# Refining a nanobody against an SCP domain-containing protein

The target was an SCP domain-containing protein from an unclassified *Marinoscillum*.

Target sequence: MKRSANLILLIITVLLSGSSCRDKSEDPKPSHEELQAAILIGINHHRVSLGLTALKENDILDRIATEHSANMADGDIPLSHEGFVQRFEQASKETGASAIGENVGSNYANAAELVKAWLASDENRENIESDYTHVGIGIADDADGNRFFTQLLARI

Starting nanobody, numbered sequentially from its first residue: QVQLQESGGGLVQAGGSLRLSCAASGTTISGNYVGWYRQAPGKEREFVAAILSDGGLDYADSVKGRFTISRDNAKNTVYLQMNSLKPEDTAVYYCAVGLVGPSGSIARLYWGQGTQVTVSS

This is the structural model for those sequences.
Amino acid sequence: MKRSANLILLIITVLLSGSSCRDKSEDPKPSHEELQAAILIGINHHRVSLGLTALKENDILDRIATEHSANMADGDIPLSHEGFVQRFEQASKETGASAIGENVGSNYANAAELVKAWLASDENRENIESDYTHVGIGIADDADGNRFFTQLLARI
Amino acid sequence: QVQLQESGGGLVQAGGSLRLSCAASGTTISGNYVGWYRQAPGKEREFVAAILSDGGLDYADSVKGRFTISRDNAKNTVYLQMNSLKPEDTAVYYCAVGLVGPSGSIARLYWGQGTQVTVSS
Repeated sequence: MKRSANLILLIITVLLSGSSCRDKSEDPKPSHEELQAAILIGINHHRVSLGLTALKENDILDRIATEHSANMADGDIPLSHEGFVQRFEQASKETGASAIGENVGSNYANAAELVKAWLASDENRENIESDYTHVGIGIADDADGNRFFTQLLARI
Repeated sequence: QVQLQESGGGLVQAGGSLRLSCAASGTTISGNYVGWYRQAPGKEREFVAAILSDGGLDYADSVKGRFTISRDNAKNTVYLQMNSLKPEDTAVYYCAVGLVGPSGSIARLYWGQGTQVTVSS
């Protein structure tokens, strides 16, 4: 009896979840964790193909990058590098980083499209190809589900 | 060419004082991050003190109340006054200037060659 009630609930939940995709959106959006991992793989695939050292993920840089993505998603600042000076100073203090580069983006469906867009921009590509050792990736969503991305590259 | 020239290091007994200077050329220090870092033998370089680009002061916990960072913009020089020195303050001290590129998306620290501070017990 309890299994039947749970099964009915599961069926209703699954059907409602499946049915709630009215516009037949493509695949579900990947999680922030899935995006972080895929962006790191994409960036490092590019760097290694050029003979550059693969970047190591850094939790402090992830946090600083996420805070910036959240500020953009909240509408406190536009999609931009606003406040970059403070992020550089914070990263330098907390990690010892001697060089920092920043890339930003919004509203990419997956990591491959974001990485492709960054590599198509001379400024963003130059950051990705520079002499860094570590990376942080921060992702935040606004109330409408729009995604904001920040990448901090650092020489530590 | 950004160049930083440190001076004022030396040997001092515990409880003593030293004043480090860092003269900058090829850039201005006004409005930019300026800082002091140090590296003891066998250890990684660590943050000591900074003047942030907004003028705020920041210190590592281990030096608060003993060290004072300051600058003279007219001389393009940053200082570290070190009081109540301890043997654990023994290190090479490096001056750094942080410069943000014109795009506002790239920044680097530029380093001096360092000056040795040795605090004997």

Every structure and every binding outcome described here was computed by a model; none was measured.

## Ser53 to Arg, Gly104 to Tyr, Ile106 to Val

The first step made three mutations to the template, our word for the best design so far: Ser53 to Arg in CDR2, with Gly104 to Tyr and Ile106 to Val in CDR3. For this variant, we'd expect binding to be far weaker than the template's, so the template stayed. Ser53 had hydrogen-bonded to the target's Glu89 through both backbone and side chain, Ile106 had packed on Asn127, and Gly104 had lain lightly against His81 and Phe84. The model could not place the variant with confidence, so no single mutation can be blamed.

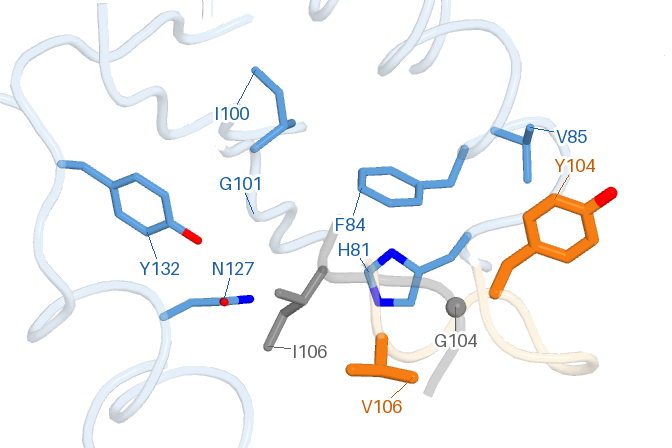
Ser53 to Arg, Gly104 to Tyr, Ile106 to Val: close-up of positions 104 and 106 laid onto the earlier design's pose, old side chains gray, new ones orange, and target residues including His81, Phe84 and Asn127 blue. Each close-up shows one of several predicted models, with close polar atoms joined by dashes; the discussion ignores those that don't recur across predictions.

## Leu109 to Tyr

The next step changed Leu109, late in CDR3, to Tyr. The predicted interface was likely much worse than the template's, and the mutation was dropped. Leu109 had packed on the target's Phe88 and Ser98 and paired backbone to backbone with Ser98. With Tyr, the model found no placement it trusted. A plausible reading is that this greasy contact had no room for a larger ring with a polar hydroxyl.

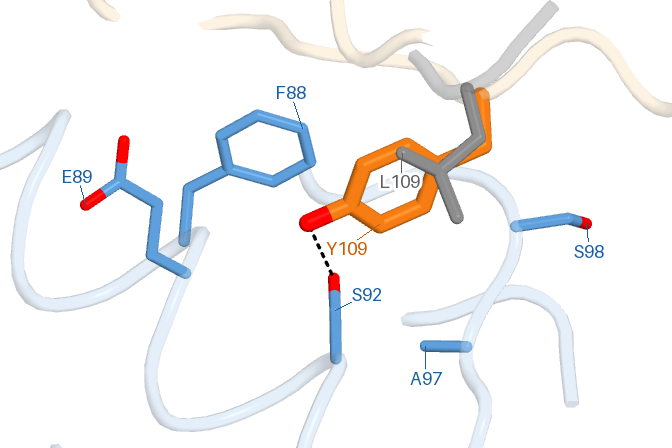
Leu109 to Tyr, with target residues Phe88, Glu89, Ser92, Ala97 and Ser98.

## Asp54 to Phe

This step changed Asp54, in CDR2, to Phe. Model output: predicted binding to the target essentially unaltered, so the template was kept. Asp54 had made no steady contact with the target. Phe54 did find one, against Gln86, but a ring resting on a polar side chain probably adds little.

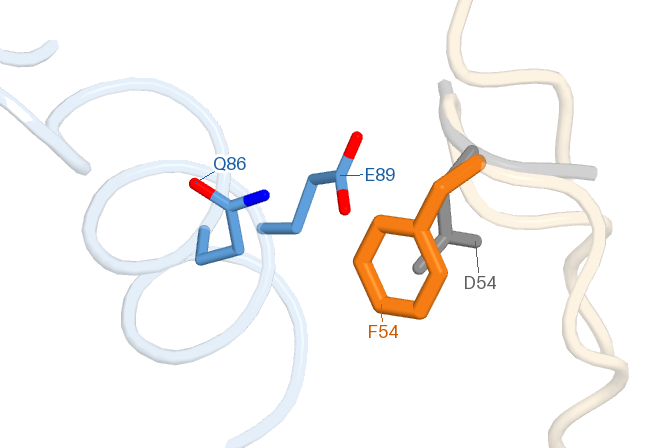
Asp54 to Phe, with target residues Gln86 and Glu89.

## Ser105 to Asp

Here Ser105, in the middle of CDR3, became Asp. Set against the template, the variant was predicted to be worse, and it went no further. Ser105 had packed on His81, paired by backbone with Glu102 and hydrogen-bonded to Glu123. Asp105 still packed on His81, and its side chain bonded to that residue's backbone, but the links to Glu102 and Glu123 were gone and the whole pose differed. Negative Asp near negative Glu123 would be expected to repel, which may be the reason.

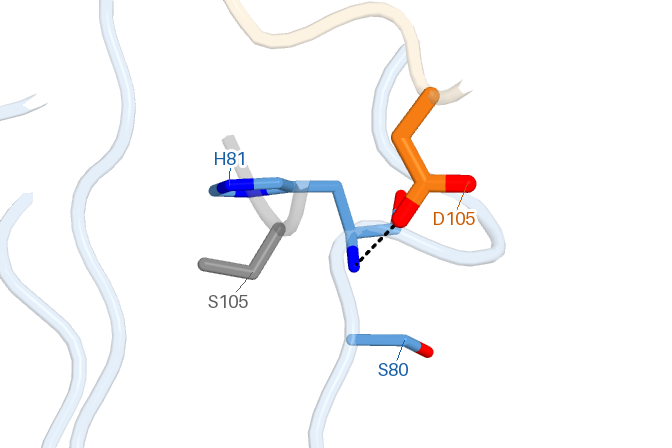
Ser105 to Asp, the old binder laid onto the new pose, with target residues Ser80 and His81.

## Leu52 to Phe

The fifth step changed Leu52, in CDR2, to Phe. For this variant, we'd expect binding to be weaker than the template's, so Leu52 stayed. Both side chains packed on the target's Glu89, so the listed contacts don't explain the drop. Perhaps the bulkier ring simply fitted less well.

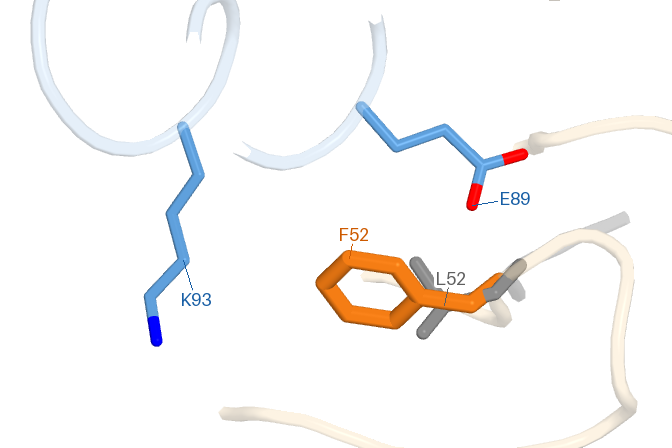
Leu52 to Phe, with target residues Glu89 and Lys93.

## Ser53 to Ala

This step returned to Ser53 and changed it alone, to Ala. The predicted interface was likely better than the template's, and Ala53 was carried forward. The serine side chain's hydrogen bond to Glu89 disappeared, while the backbone's bond to Glu89 remained. Elsewhere, the binder's Arg108 now sat close to the target's Arg155, two like charges together. Neither change accounts for the gain; at most, the serine hydroxyl seems to have been dispensable.

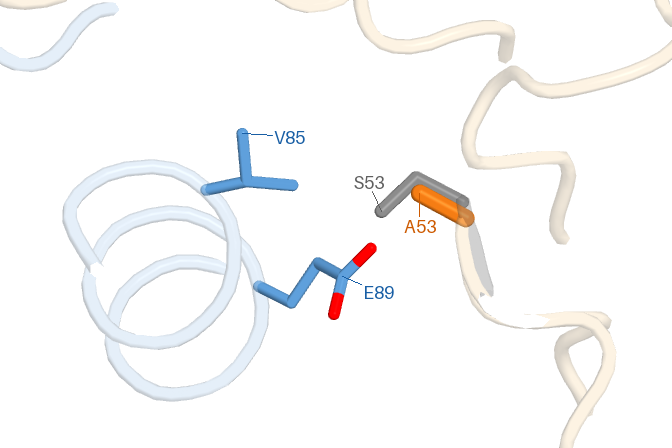
Ser53 to Ala, with target residues Val85 and Glu89.

## Ser105 to Arg

On the new template, Ser105 was changed to Arg. Model output: predicted binding to the target badly impaired, and the template stood. Ser105 had been packing on His81 and pairing by backbone with Glu102. The model reached no trustworthy placement for the variant, so there are no new contacts to interpret, and the reason stays open.

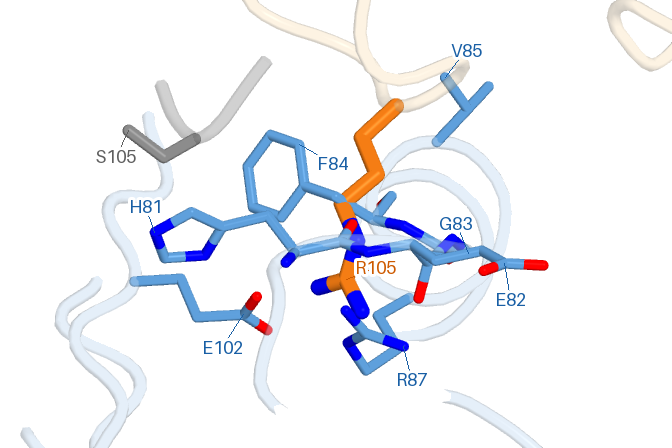
Ser105 to Arg, laid onto the earlier design's pose, with target residues including His81, Phe84, Arg87 and Glu102.

## Arg108 to Phe

The eighth step changed Arg108, in CDR3, to Phe. Set against the template, the variant was predicted to be much worse, and it was left behind. Arg108 had sat near the target's Arg155, an unfavorable match of charges. Phe removed that repulsion but offered nothing to pair with Arg155, and the model lost confidence in the pose. Relieving the clash of charges was apparently not enough.

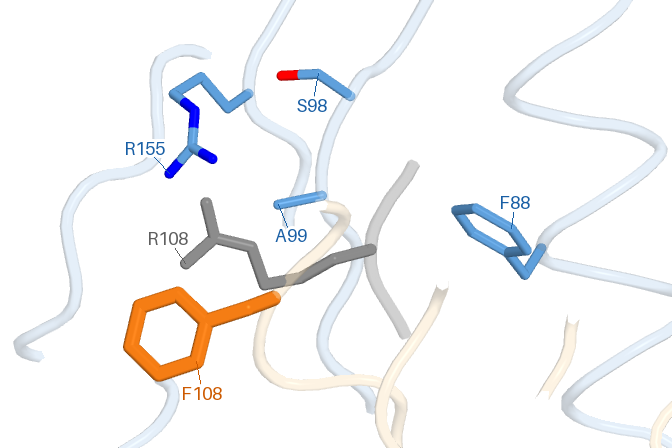
Arg108 to Phe, with target residues Phe88, Ser98, Ala99 and Arg155.

## Ser105 to Arg, Ile106 to Thr, Arg108 to Glu

This step combined three neighboring CDR3 mutations: Ser105 to Arg, Ile106 to Thr and Arg108 to Glu. For this variant, we'd expect binding to be stronger than the template's, and all three were carried forward. Arg105 kept the backbone pairing with Glu102 and the packing on His81, and added a salt bridge to Glu123 and hydrogen bonds to Asn103, Asn124 and the backbone of Glu102. Glu108 formed a salt bridge with Arg155, where like charges had faced each other. Thr106 touched its surroundings only lightly, and Ser103 lost its bond to Glu123. Opposite charges now met at two places, a likely source of the gain. Since Arg105 alone had failed, it seems to have needed one or both partners.

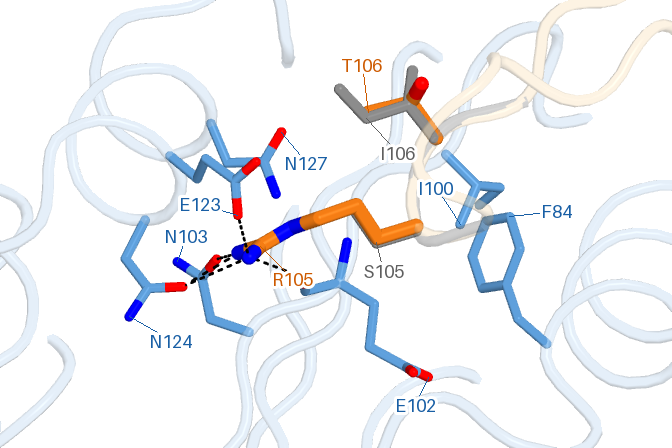
Ser105 to Arg and Ile106 to Thr, from the triple mutant, with target residues including Phe84, Glu102, Asn103, Glu123 and Asn124.

## Asp54 to Ser, Asp58 to Ser, Gly104 to Gln

Next came Asp54 to Ser and Asp58 to Ser, both in CDR2, with Gly104 to Gln in CDR3. The predicted interface was likely better than the template's, and the trio became part of it. Asp58 had packed on Lys93 and formed a salt bridge with it; Ser58 kept a hydrogen bond instead. Position 54 still made no steady contact, and Gln104, like Gly104, only grazed His81 and Phe84. These contacts don't explain the improvement, and the credit can't be divided.

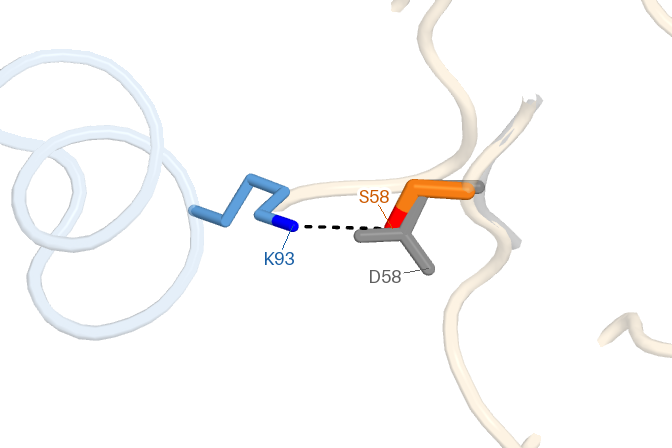
Asp58 to Ser, from the triple mutant, with target residue Lys93.

## Leu52 to Pro, Gln104 to Arg, Thr106 to Val

This step changed Leu52 to Pro, Gln104 to Arg and Thr106 to Val. Model output: predicted binding to the target impaired, so the template held. Pro52 made only faint contact with Glu89, where Leu52 had packed. Arg104 and Val106 touched the target as lightly as the residues they replaced. The weaker contact at position 52 may have contributed, though the three were never separated.

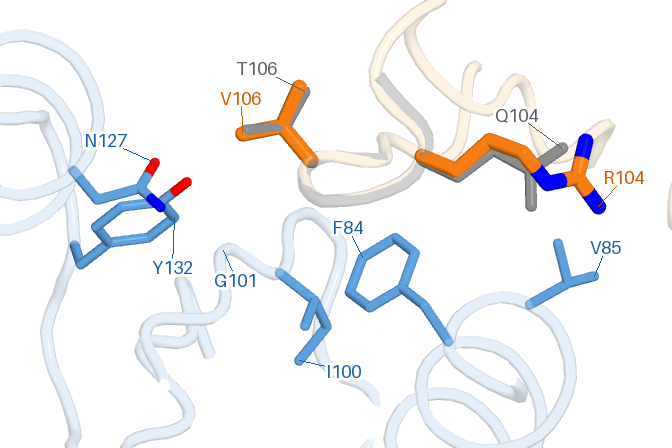
Gln104 to Arg and Thr106 to Val, from the triple mutant, with target residues including Phe84, Val85, Asn127 and Tyr132.

## Tyr33 to Trp, Arg105 to Lys, Glu108 to Thr

The twelfth step joined Tyr33 to Trp, in CDR1, with Arg105 to Lys and Glu108 to Thr. Set against the template, the variant was predicted to be much worse, and none of it was kept. Trp33 packed on Glu89 just as Tyr33 had. Lys105 held the salt bridge with Glu123 but lost the hydrogen bond to Asn103. Thr108, being uncharged, could not hold the salt bridge with Arg155, probably one part of the loss.

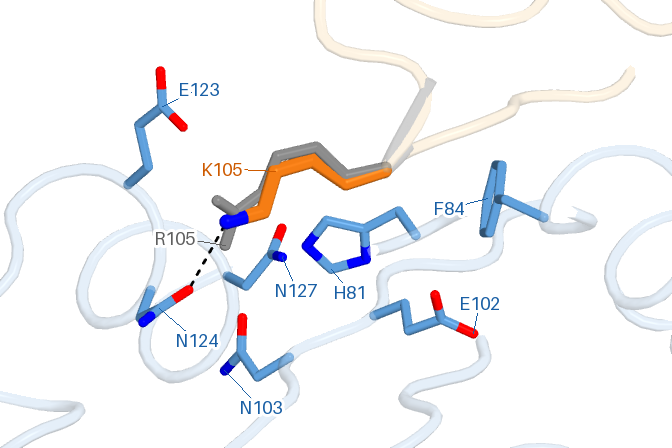
Arg105 to Lys, from the triple mutant, with target residues including His81, Glu102, Asn103, Glu123 and Asn124.

## Val100 to Pro, Arg105 to Leu, Thr106 to Arg

Another CDR3 trio followed: Val100 to Pro, Arg105 to Leu and Thr106 to Arg. For this variant, we'd expect binding to be far weaker than the template's, and the template was unchanged. Val100 had packed on Phe84 and Val85; Pro100 held no steady contact. Leu105 kept its packing and backbone pairing but, lacking charge, lost the salt bridge with Glu123. Arg106 gained one with Glu126 and a hydrogen bond to Asn127, which evidently did not make up the difference.

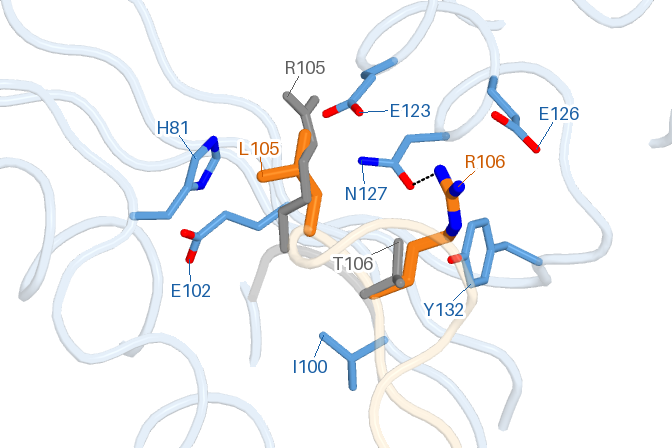
Arg105 to Leu and Thr106 to Arg, from the triple mutant, with target residues including His81, Glu123, Glu126 and Asn127.

## Leu52 to Ile, Gly98 to Met, Leu109 to Val

This step combined Leu52 to Ile with Gly98 to Met and Leu109 to Val, the last two in CDR3. The predicted interface was likely much worse than the template's, and the trio was set aside. Yet Ile52 still packed on Glu89, Val109 kept every listed contact of Leu109, and Met98 packed on Phe88 and Ser92, where glycine had barely reached. The contacts give no explanation.

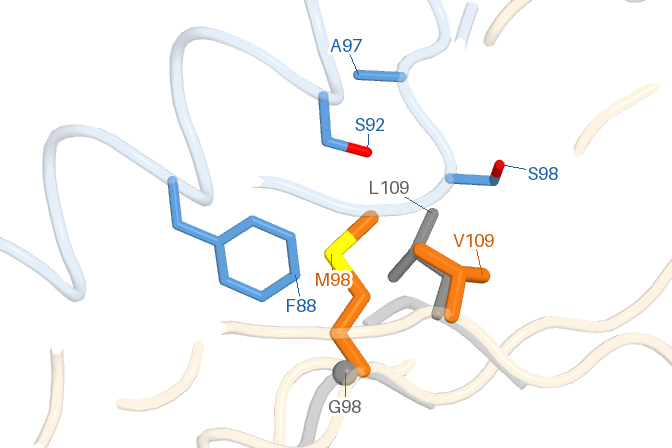
Gly98 to Met and Leu109 to Val, from the triple mutant, with target residues Phe88, Ser92, Ala97 and Ser98.

## Val100 to Trp, Arg105 to Tyr, Thr106 to Ile

The fifteenth step changed Val100 to Trp, Arg105 to Tyr and Thr106 to Ile. Model output: predicted binding to the target badly impaired, leaving the template in place. The model settled on no reliable pose. Tyr105 could not have replaced arginine's charge opposite Glu123, and Trp100 is far larger than the valine beside Phe84 and Val85; either might have contributed.

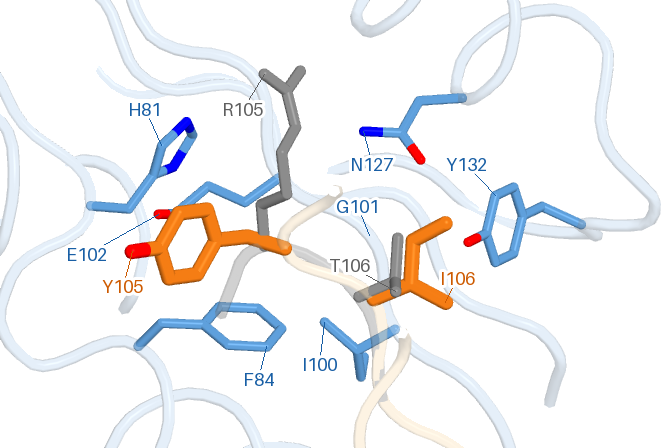
Arg105 to Tyr and Thr106 to Ile, from the triple mutant, with target residues including His81, Phe84, Glu102 and Tyr132.

## Gly98 to Asp, Ala107 to Ser, Leu109 to Phe

Three more CDR3 mutations came together here: Gly98 to Asp, Ala107 to Ser and Leu109 to Phe. Set against the template, the variant was predicted to be much worse, and it was not adopted. Ser107 and Phe109 kept the contacts of the residues they replaced, and Asp98 packed on Phe88. But the pose shifted, and Val100 lost its packing on Phe84. A charged Asp against greasy Phe88 is a poor match, which may have played a part.

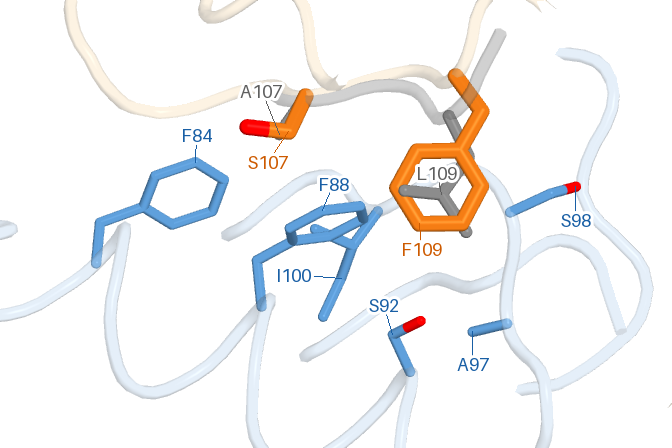
Ala107 to Ser and Leu109 to Phe, from the triple mutant, with target residues including Phe84, Phe88, Ser98 and Ile100.

## Leu52 to Ile, Ala107 to Asn, Glu108 to Met

This step paired Leu52 to Ile with Ala107 to Asn and Glu108 to Met. For this variant, we'd expect binding to be far weaker than the template's, so the template remained. Ala107 had packed on Phe84 and Phe88 and paired by backbone with Ile100, beside Glu108 and its salt bridge to Arg155. No confident placement emerged. Uncharged Met108 could not have kept that salt bridge, a likely but unisolated cost.

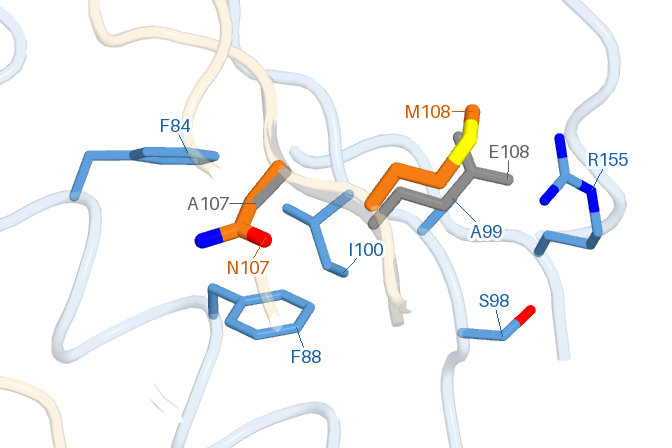
Ala107 to Asn and Glu108 to Met, from the triple mutant, with target residues including Phe84, Phe88, Ile100 and Arg155.

## Ala107 to Arg

The last step changed Ala107 alone, to Arg. The predicted interface was likely much worse than the template's, and Ala107 stayed. Arg107 kept the packing on Phe84 and Phe88 and the pairing with Ile100. Its neighbors suffered: Val100 lost Phe84 and Val85, and Glu108 lost its salt bridge with Arg155. The much larger side chain probably disturbed the loop around it.

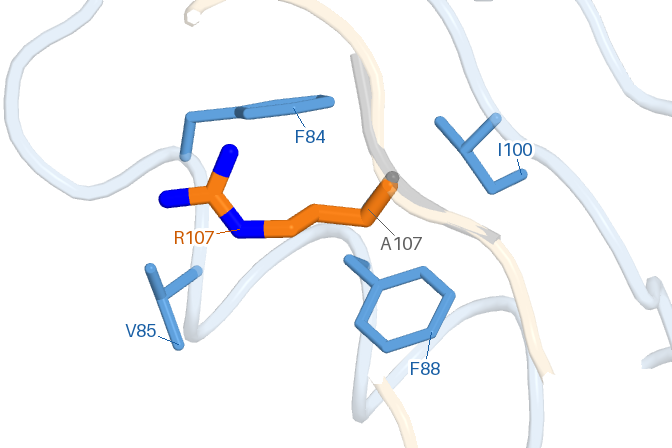
Ala107 to Arg, with target residues Phe84, Val85, Phe88 and Ile100.

## The final design

The best design was therefore the template from the tenth step, carrying Ser53 to Ala, Asp54 to Ser, Asp58 to Ser, Gly104 to Gln, Ser105 to Arg, Ile106 to Thr and Arg108 to Glu. It was predicted to bind far better than the starting nanobody, with a confidently modelled interface.

Final sequence: QVQLQESGGGLVQAGGSLRLSCAASGTTISGNYVGWYRQAPGKEREFVAAILASGGLSYADSVKGRFTISRDNAKNTVYLQMNSLKPEDTAVYYCAVGLVGPSQRTAELYWGQGTQVTVSS

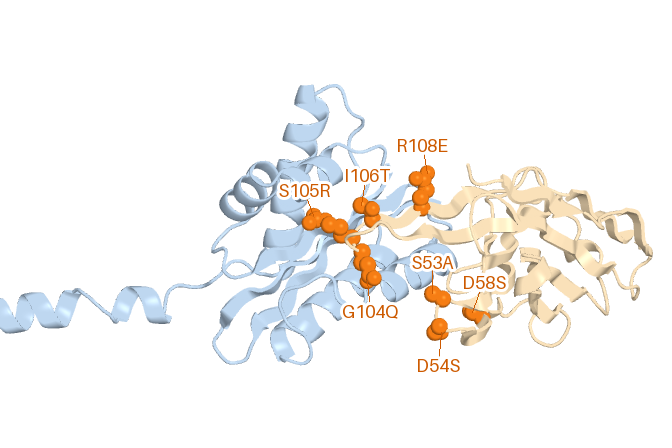
The whole final complex, target pale blue and binder pale orange, with the side chains that differ from the start shown as orange spheres.

## What this target wants from a binder

The predictions favor a CDR3 that matches both grease and charge. Around the target's Phe84 and Phe88, they favor Val100, a small Ala107 and Leu109. Arg at 107 and Tyr at 109 each failed alone; the other replacements at these three positions failed only in company, so their individual costs are unknown.

On either side of that patch, charge matters. Position 105 favors Arg, facing Glu123, but only alongside the changes at 106 and 108; Asp there did worse on its own. Position 108 favors Glu, opposite Arg155. Phe failed there alone, and uncharged Thr and Met appeared only in losing groups.

In CDR2, Leu52 is best left as it is: Phe was worse alone, and Pro and Ile sat in losing groups. Position 53 favors small Ala, whose backbone still bonds to Glu89. Position 54 looks tolerant, and Ser58 is enough to hold Lys93, at least within its winning trio.

What to avoid, then, is bulk at 107, a mismatched charge at 105 or 108, and the assumption that more contacts mean better binding. Several variants kept or gained contacts and were still predicted to be much worse.